Student: The starting design is a 70-residue minibinder against protein THEM6 from Clupeocephala.

The target sequence, possibly one domain of the protein: MCHMNNARYLRECDFARFSLYTRNGVFKAVRALRASMVVAATTIRYRRALCIGEGYELRSRIVTWDDKAFYLEQRFVSKKDGLVCAVMYCKQSVIRCSPDQIMQHLCKRKVQCPEFPEDLQHWVNFISASSQALRAESGLEDKNK

The starting binder: SPGLKERIMSKLRELIKLMMTSDEERDAKIRARAEELKRLLREAEKRGSMSEKEERMVREMIRDAEEILQ

Structure prediction before any mutation:
């Protein structure tokens, strides 16, 4: 039985984030603020394979942000049985401005970021620890203590 | 052909990456990529290389990218 391969999940998520940023005005804010964005990290968990041709909905949302990045959750939900088949977190780094500035531009006021869910906080901590170790290997100083 | 569809999907991902940058030449690069995608999409429609749903998705993404430039 053929299943959606791992690379296709990531491609579909890229397309879904494009659609989200178009609808919610993030692209226009990034242009207005002369900023850039890059996907700095992703983590995906596969809970059940999606069969080729199986209908699904890809639900995307900005969960929260910190001083450098937005954090998104993207869920593949089967239309057949309603199961969440795969879940992705995406760290979307913002360059030359901050997520707070983008949110203030969109909402015309300062917006407090939501609290990090526990699992997302652990992932952020993992990324930070990994980055620190890599900097130590190359002899660079860690400035994000 | 399967090759044409995959080329289109790859070029879409490149367009998305361009949309995220603040390169001074960004707008020109986006316009060029959008025109290339339109040409490839017409070829795919002529050959029947993609489903109607996929064709609509590609057209909508190209349109959305161009509208952001305005």
């Amino acid at each position: 039985m053929c299943h959606m391969n791992n690379a296709r999940y990531l491609r579909e998520c890229d397309f879904a984030r494009f659609s989200l940023y178009t609808r919610n005005g993030v692209f226009k804010a990034v242009r207005a603020l002369r900023a850039s964005m890059v996907v700095a990290a992703t983590t995906i968990r596969y809970r059940r394979a999606l069969c080729i041709g199986e209908g699904y909905e890809l639900r995307s949302r900005i969960v929260t942000w910190d001083d450098k990045a937005f954090y998104l959750e993207q869920r593949f939900v089967s239309k057949k049985d309603g199961l969440v088949c795969a879940v992705m977190y995406c760290k979307q780094s913002v360059i030359r401005c901050s997520p707070d500035q983008i949110m203030q531009h969109l909402c015309k006021r300062k917006v407090q970021c939501p609290e990090f869910p526990e699992d997302l906080q652990h992932w952020v901590n993992f990324i930070s620890a990994s980055s620190q170790a890599l900097r130590a290997e190359s002899g660079l100083e860690d400035k994000n203590k | 052909s399967p090759g044409l569809k995959e080329r289109i999907m790859s070029k879409l991902r490149e367009l998305i990456k361009l949309m995220m940058t603040s390169d001074e030449e960004r707008d020109a690069k986006i316009r060029a990529r959008a025109e290339e995608l339109k040409r490839l999409l017409r070829e795919a429609e002529k050959r029947g290389s993609m489903s109607e749903k996929e064709e609509r998705m590609v057209r909508e993404m190209i349109r959305d990218a161009e509208e952001i430039l305005q």

How does it sit on the target?

Tutor: The structures are predictions, and every change in binding is computed from them rather than measured. The binder's first and third helices cover target Phe15, Phe18 and Phe27 with hydrophobic side chains, including Met9, Ile16, Met19, Met61 and Ile68. Around this patch, binder Glu6, Arg13 and Asp27 form salt bridges with target Arg11, Asp14 and Arg31, respectively.

Student: What does the binder mutation Asp27Tyr do?

Tutor: Predicted binding is much weaker. Asp27, in helix 2, pairs with target Arg31, and tyrosine lacks the charge for that salt bridge. The mutant cannot be placed reliably on the target, so its new contacts are unknown.

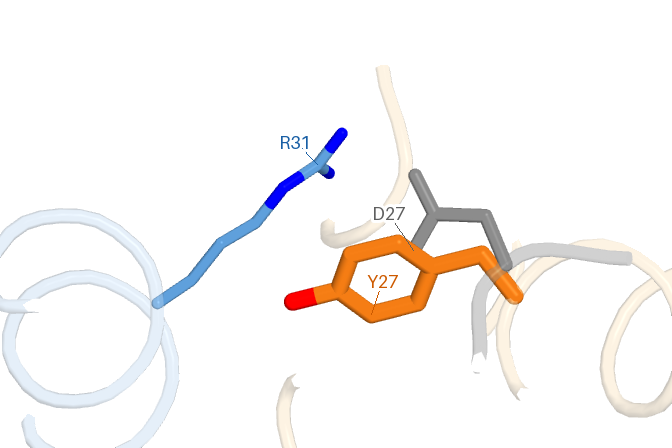
Asp27Tyr beside target Arg31, with the old side chain gray, the new one orange and the target blue. In every panel, a dashed line is a polar contact in that particular model; the text goes by what most predictions agree on, which may be fewer bonds.

Student: And Arg13Gln, in helix 1?

Tutor: The modelled interaction is essentially unchanged, so the parent sequence stays. Glutamine still lies against target Arg11 and Phe15, and a hydrogen bond replaces the salt bridge to target Asp14. Binder Ile68 also gains contact with target Thr22. A neutral polar partner for Asp14 seems sufficient.

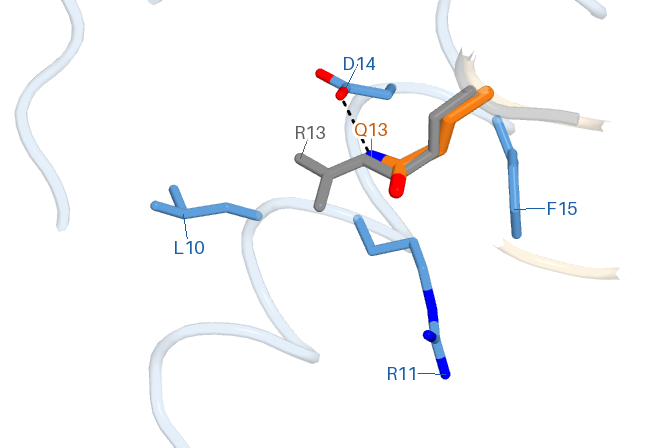
Arg13Gln with target Leu10, Arg11, Asp14 and Phe15.

Student: What about Met9Ala, one turn earlier?

Tutor: It is expected to reduce affinity. Methionine rests against target Arg11 and Phe15, which the short alanine hardly reaches. Binder Glu6 also loses its salt bridge to Arg11, so both packing and charge pairing probably suffer.

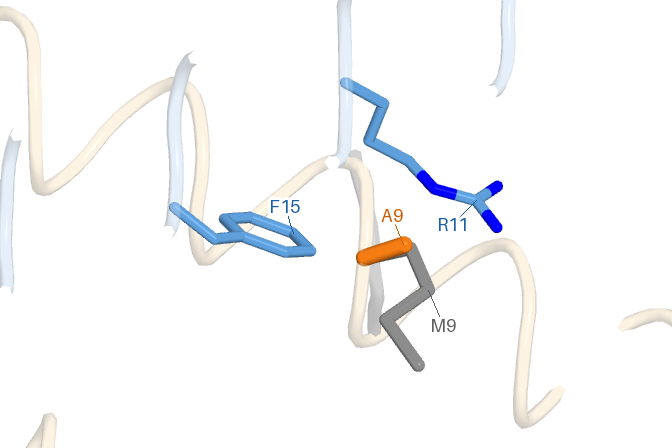
Met9Ala with target Arg11 and Phe15.

Student: How does Leu69Glu fare, at the end of helix 3?

Tutor: The modelled interaction gets far weaker. Both leucine and glutamate only graze target Arg31, and no salt bridge appears. The contacts don't explain the loss.

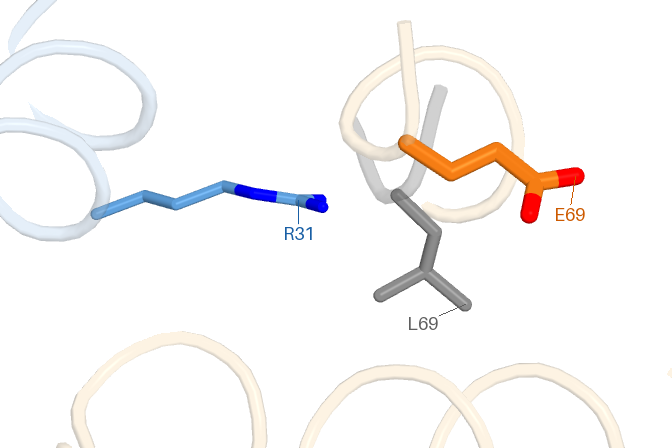
Leu69Glu near target Arg31.

Student: What happens with Asp64Lys, in the same helix?

Tutor: Predicted binding is about the same, and the mutation is not kept. Lysine lies against target Phe18 and Thr22 as aspartate does, which suggests that a negative charge isn't required here.

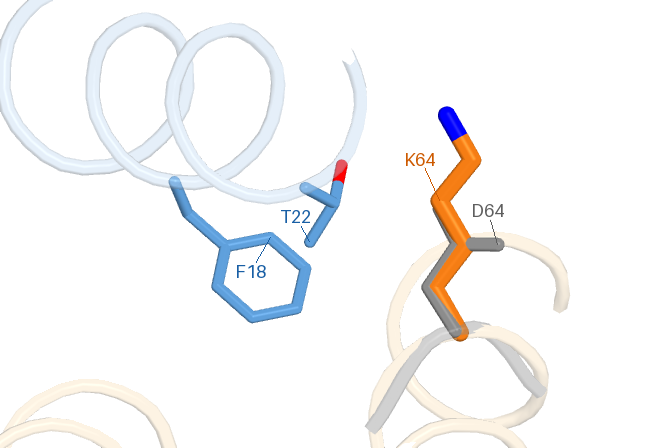
Asp64Lys with target Phe18 and Thr22.

Student: And Asp64Glu?

Tutor: This one is expected to reduce affinity sharply, although glutamate meets the same target residues, Phe18 and Thr22. Aspartate shares its charge and lysine is also long, so neither property alone accounts for the result.

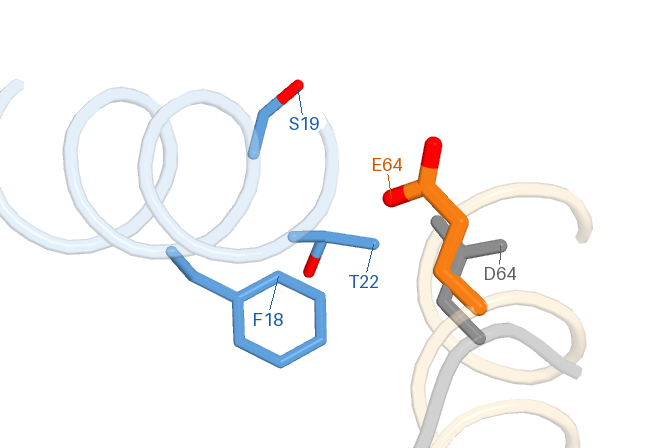
Asp64Glu with target Phe18, Ser19 and Thr22.

Student: What does Arg26Leu do in helix 2?

Tutor: Predicted binding is stronger, and this becomes the parent sequence. Arg26 holds a positive charge near target Arg31, whereas leucine makes no lasting target contact. Binder Glu24 also gains a salt bridge with target Arg34. Relief of repulsion, together with that new pair, is the likely benefit.

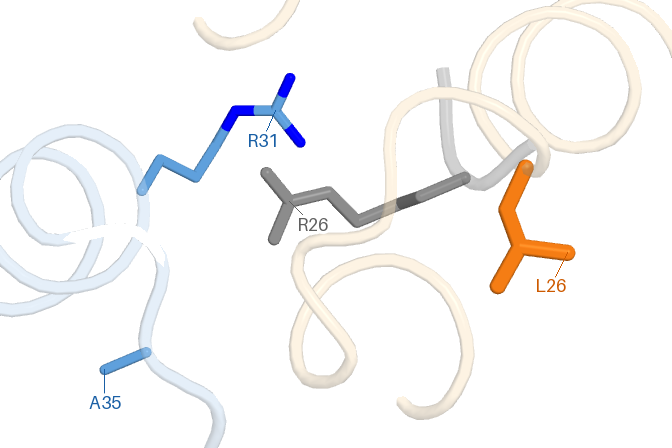
Arg26Leu with target Arg31 and Ala35.

Student: How about Ile16Val, in helix 1?

Tutor: It is expected to enhance affinity, and it joins Arg26Leu in the parent sequence. Isoleucine contacts target Phe15 and Phe18, while valine keeps only Phe18. Binder Ser22 also loses a hydrogen bond to the backbone of target Ala35. Those losses don't explain a gain, though the smaller side chain may let the helix settle more comfortably.

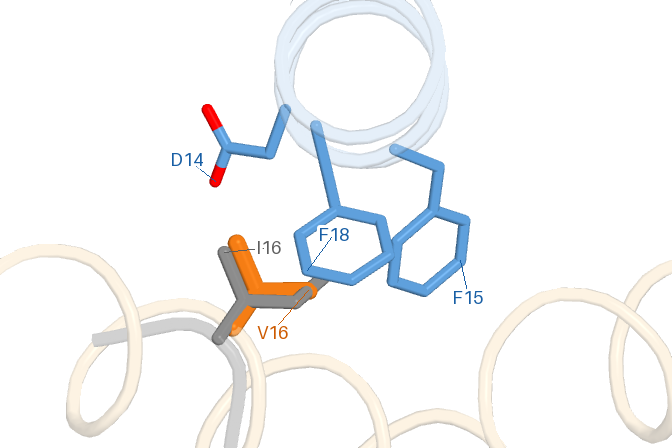
Ile16Val with target Asp14, Phe15 and Phe18.

Student: What comes of Ala65Val, in helix 3?

Tutor: The modelled interaction gets weaker. Alanine only brushes target Phe18, while valine presses against it, as binder Ile68 now does too. The extra bulk may disturb the fit around the ring, so added contact need not help.

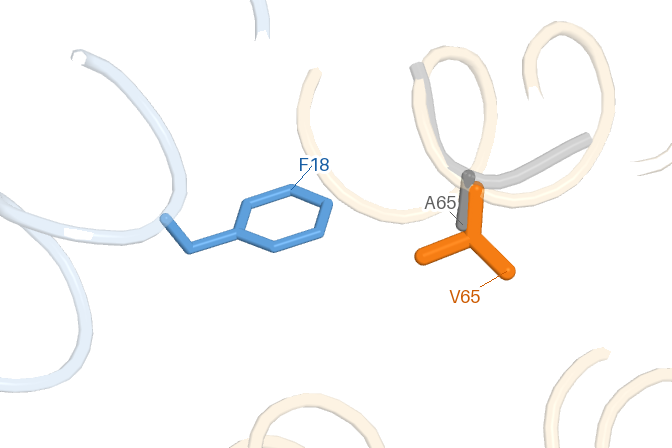
Ala65Val beside target Phe18.

Student: And Met61Phe, a turn away?

Tutor: Predicted binding is far weaker. Phenylalanine contacts target Phe15 and Phe18 just as methionine does, but binder Glu6 and Met9 lose their hold on target Arg11, and binder Met19 leaves target Phe27. A rigid ring replacing a flexible chain may shift the wider interface.

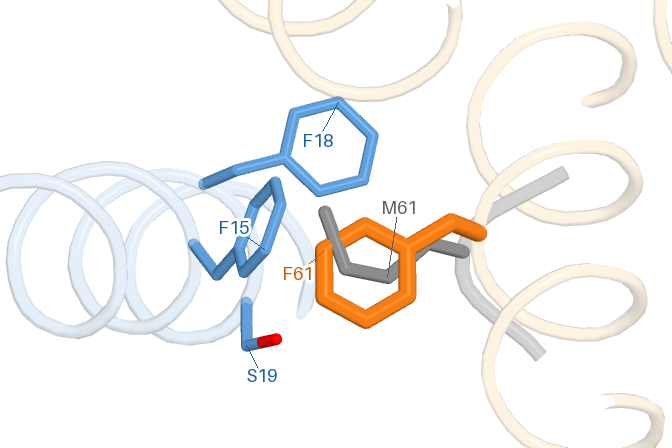
Met61Phe with target Phe15, Phe18 and Ser19.

Student: What does the Glu54Trp trial show?

Tutor: It is expected to reduce affinity greatly. Glu54, early in helix 3, just skims target Arg8, and tryptophan finds no stable partner. Binder Met57 loses contact with target Phe15, and the bridge from binder Glu6 to target Arg11 breaks, so the harm appears indirect.

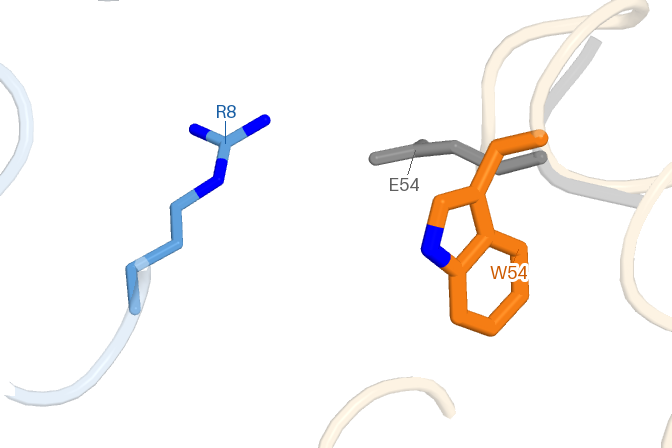
Glu54Trp near target Arg8.

Student: Back in helix 1, what about Val16Phe?

Tutor: The modelled interaction gets much weaker. Phenylalanine keeps valine's contact with target Phe18, but binder Asp64 loses that ring, and binder Ser22 comes against target Val30 and Arg31. With valine ahead of isoleucine and phenylalanine far behind valine, space here seems limited.

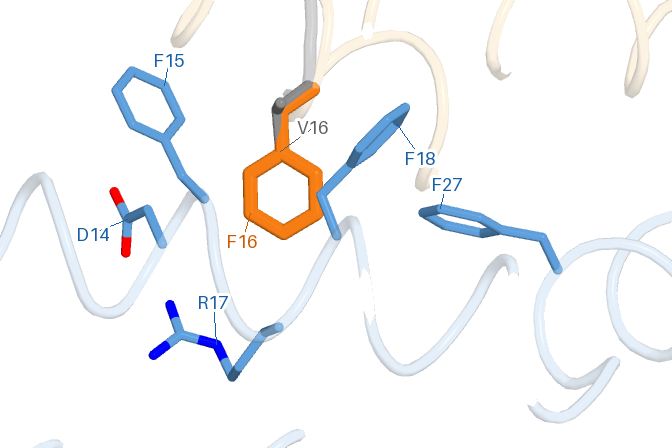
Val16Phe with target Asp14, Phe15, Arg17, Phe18 and Phe27.

Student: How does Arg13Asp do?

Tutor: Predicted binding is much weaker. The binder adopts a different pose, trading arginine's contacts with target Arg11, Asp14 and Phe15 for a salt bridge to target Arg109. Since glutamine is tolerated, the likely trouble is a short, negative side chain that would face Asp14 in the original pose.

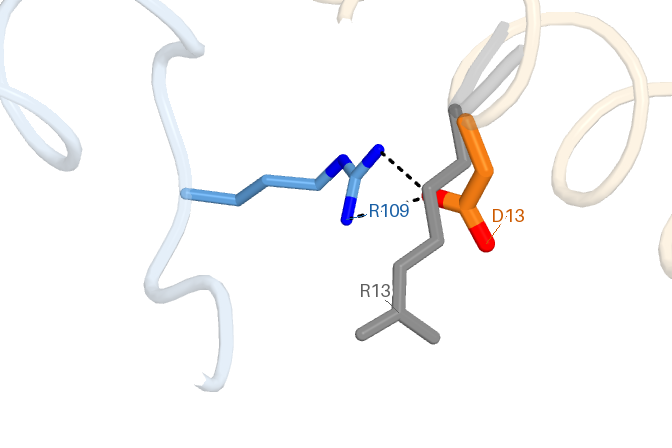
Arg13Asp with target Arg109, the old binder overlaid on the new pose.

Student: And Leu69Phe?

Tutor: The mutation is expected to reduce affinity substantially. Like leucine, phenylalanine scarcely reaches target Arg31. Binder Ser22 gains contact with that arginine and a backbone hydrogen bond with target Ala35, neither of which explains the drop. As glutamate also fares badly, leucine might support the binder's own fold.

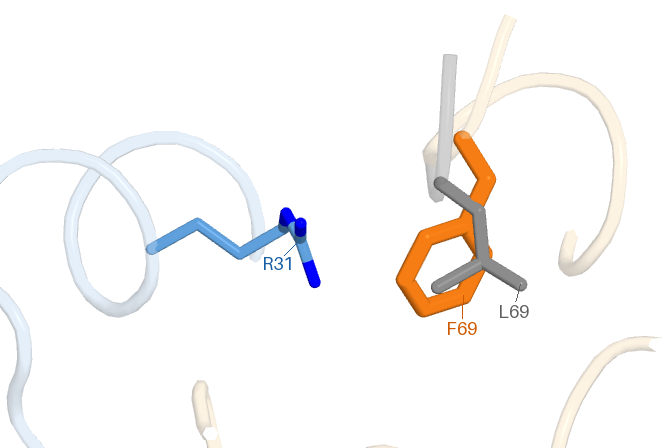
Leu69Phe near target Arg31.

Student: What happens with Asp27Ser?

Tutor: Predicted binding is weaker. The salt bridge to target Arg31 gives way to a glancing contact. Binder Ser22 gains packing with target Arg34 and a backbone hydrogen bond with target Ala35, apparently without compensating. Together with the tyrosine result, this suggests that the negative charge matters.

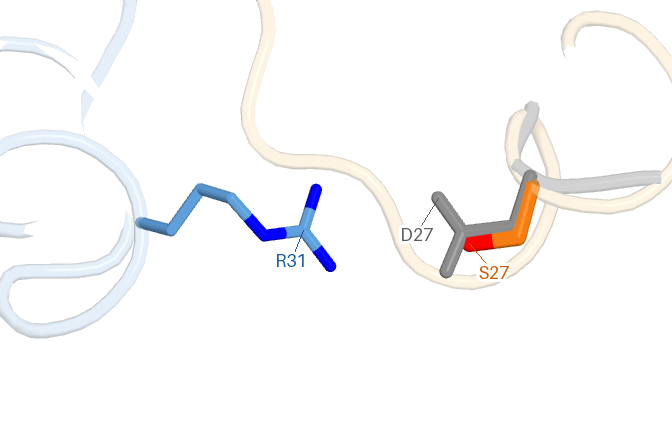
Asp27Ser beside target Arg31.

Student: What about Ile68Met, in helix 3?

Tutor: The modelled interaction gets weaker. Methionine keeps isoleucine's contacts with target Thr22 and Phe27 and adds target Lys28, while binder Ser22 gains a hydrogen bond to the backbone of target Ala35. The contacts give no clear cause, though the branched, less flexible isoleucine may fit better.

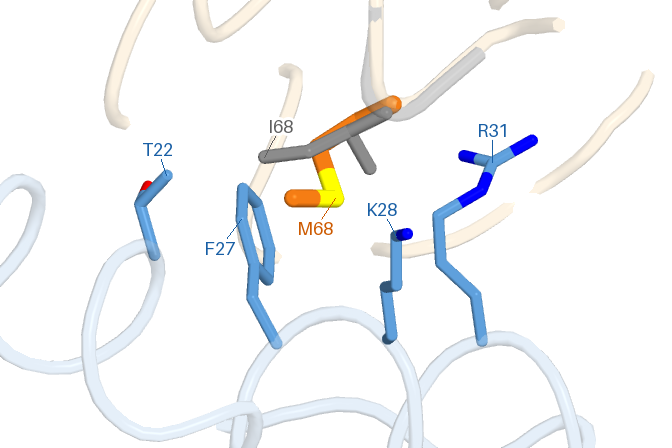
Ile68Met with target Thr22, Phe27, Lys28 and Arg31.

Student: And Met61Ile?

Tutor: Predicted binding is far weaker. Isoleucine retains target Phe18 but loses target Phe15, while binder Ser22 again gains a hydrogen bond to the backbone of target Ala35. Methionine's long, flexible chain seems able to span both rings without the disruption that accompanies phenylalanine.

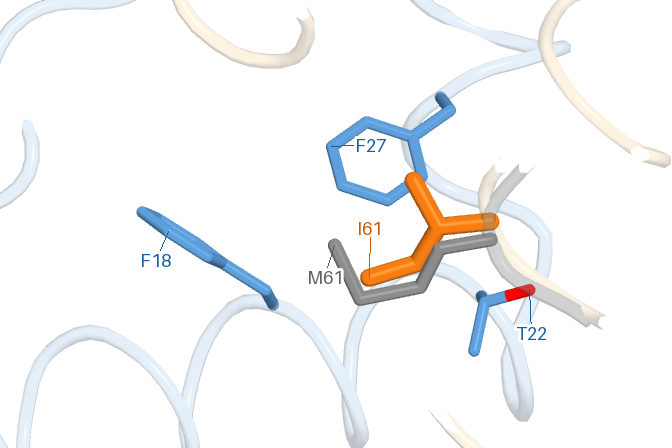
Met61Ile with target Phe18, Thr22 and Phe27, the old binder overlaid on the new pose.

Student: Which design comes out best?

Tutor: The one carrying Arg26Leu and Ile16Val. Its predicted binding is stronger than the starting design's, and its interface is modelled with confidence.

Its sequence: SPGLKERIMSKLRELVKLMMTSDEELDAKIRARAEELKRLLREAEKRGSMSEKEERMVREMIRDAEEILQ

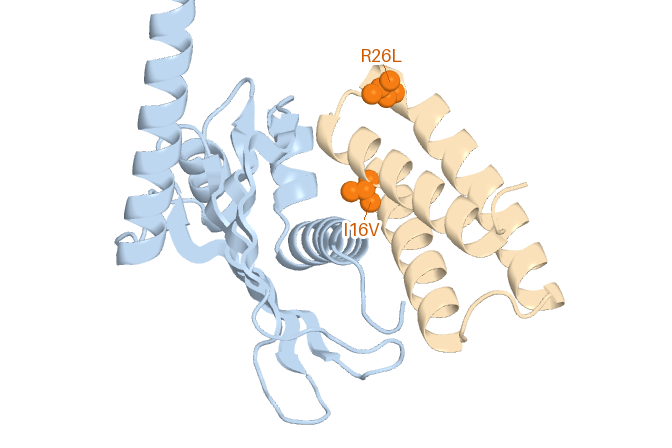
The final complex, with the target pale blue, the binder pale orange and the side chains changed by Ile16Val and Arg26Leu as orange spheres.

Student: So what does this target want from a binder?

Tutor: The predictions favor closely fitted hydrophobic side chains over its aromatic patch. Binder Met9, Leu12 and Met57 cover target Phe15, binder Val16 and Met19 meet target Phe18, and binder Met61 spans both rings. Binder Met19, Met20 and Ile68 cover target Phe27, with Met20 also making a backbone hydrogen bond to target Met37. Among the variants tried, the preferences are methionine at 9 and 61, small residues at 16 and 65, and isoleucine at 68.

Around the patch, they favor complementary polar groups: binder Glu6, Glu24 and Asp27 opposite target Arg11, Arg34 and Arg31, and arginine or glutamine at binder position 13 opposite target Asp14. On the binder, they argue against a positive charge at 26, aspartate at 13, and aromatic rings at 16 or 61. They also favor aspartate or lysine over glutamate at 64, and keeping Glu54 and Leu69, even though those two hardly meet the target.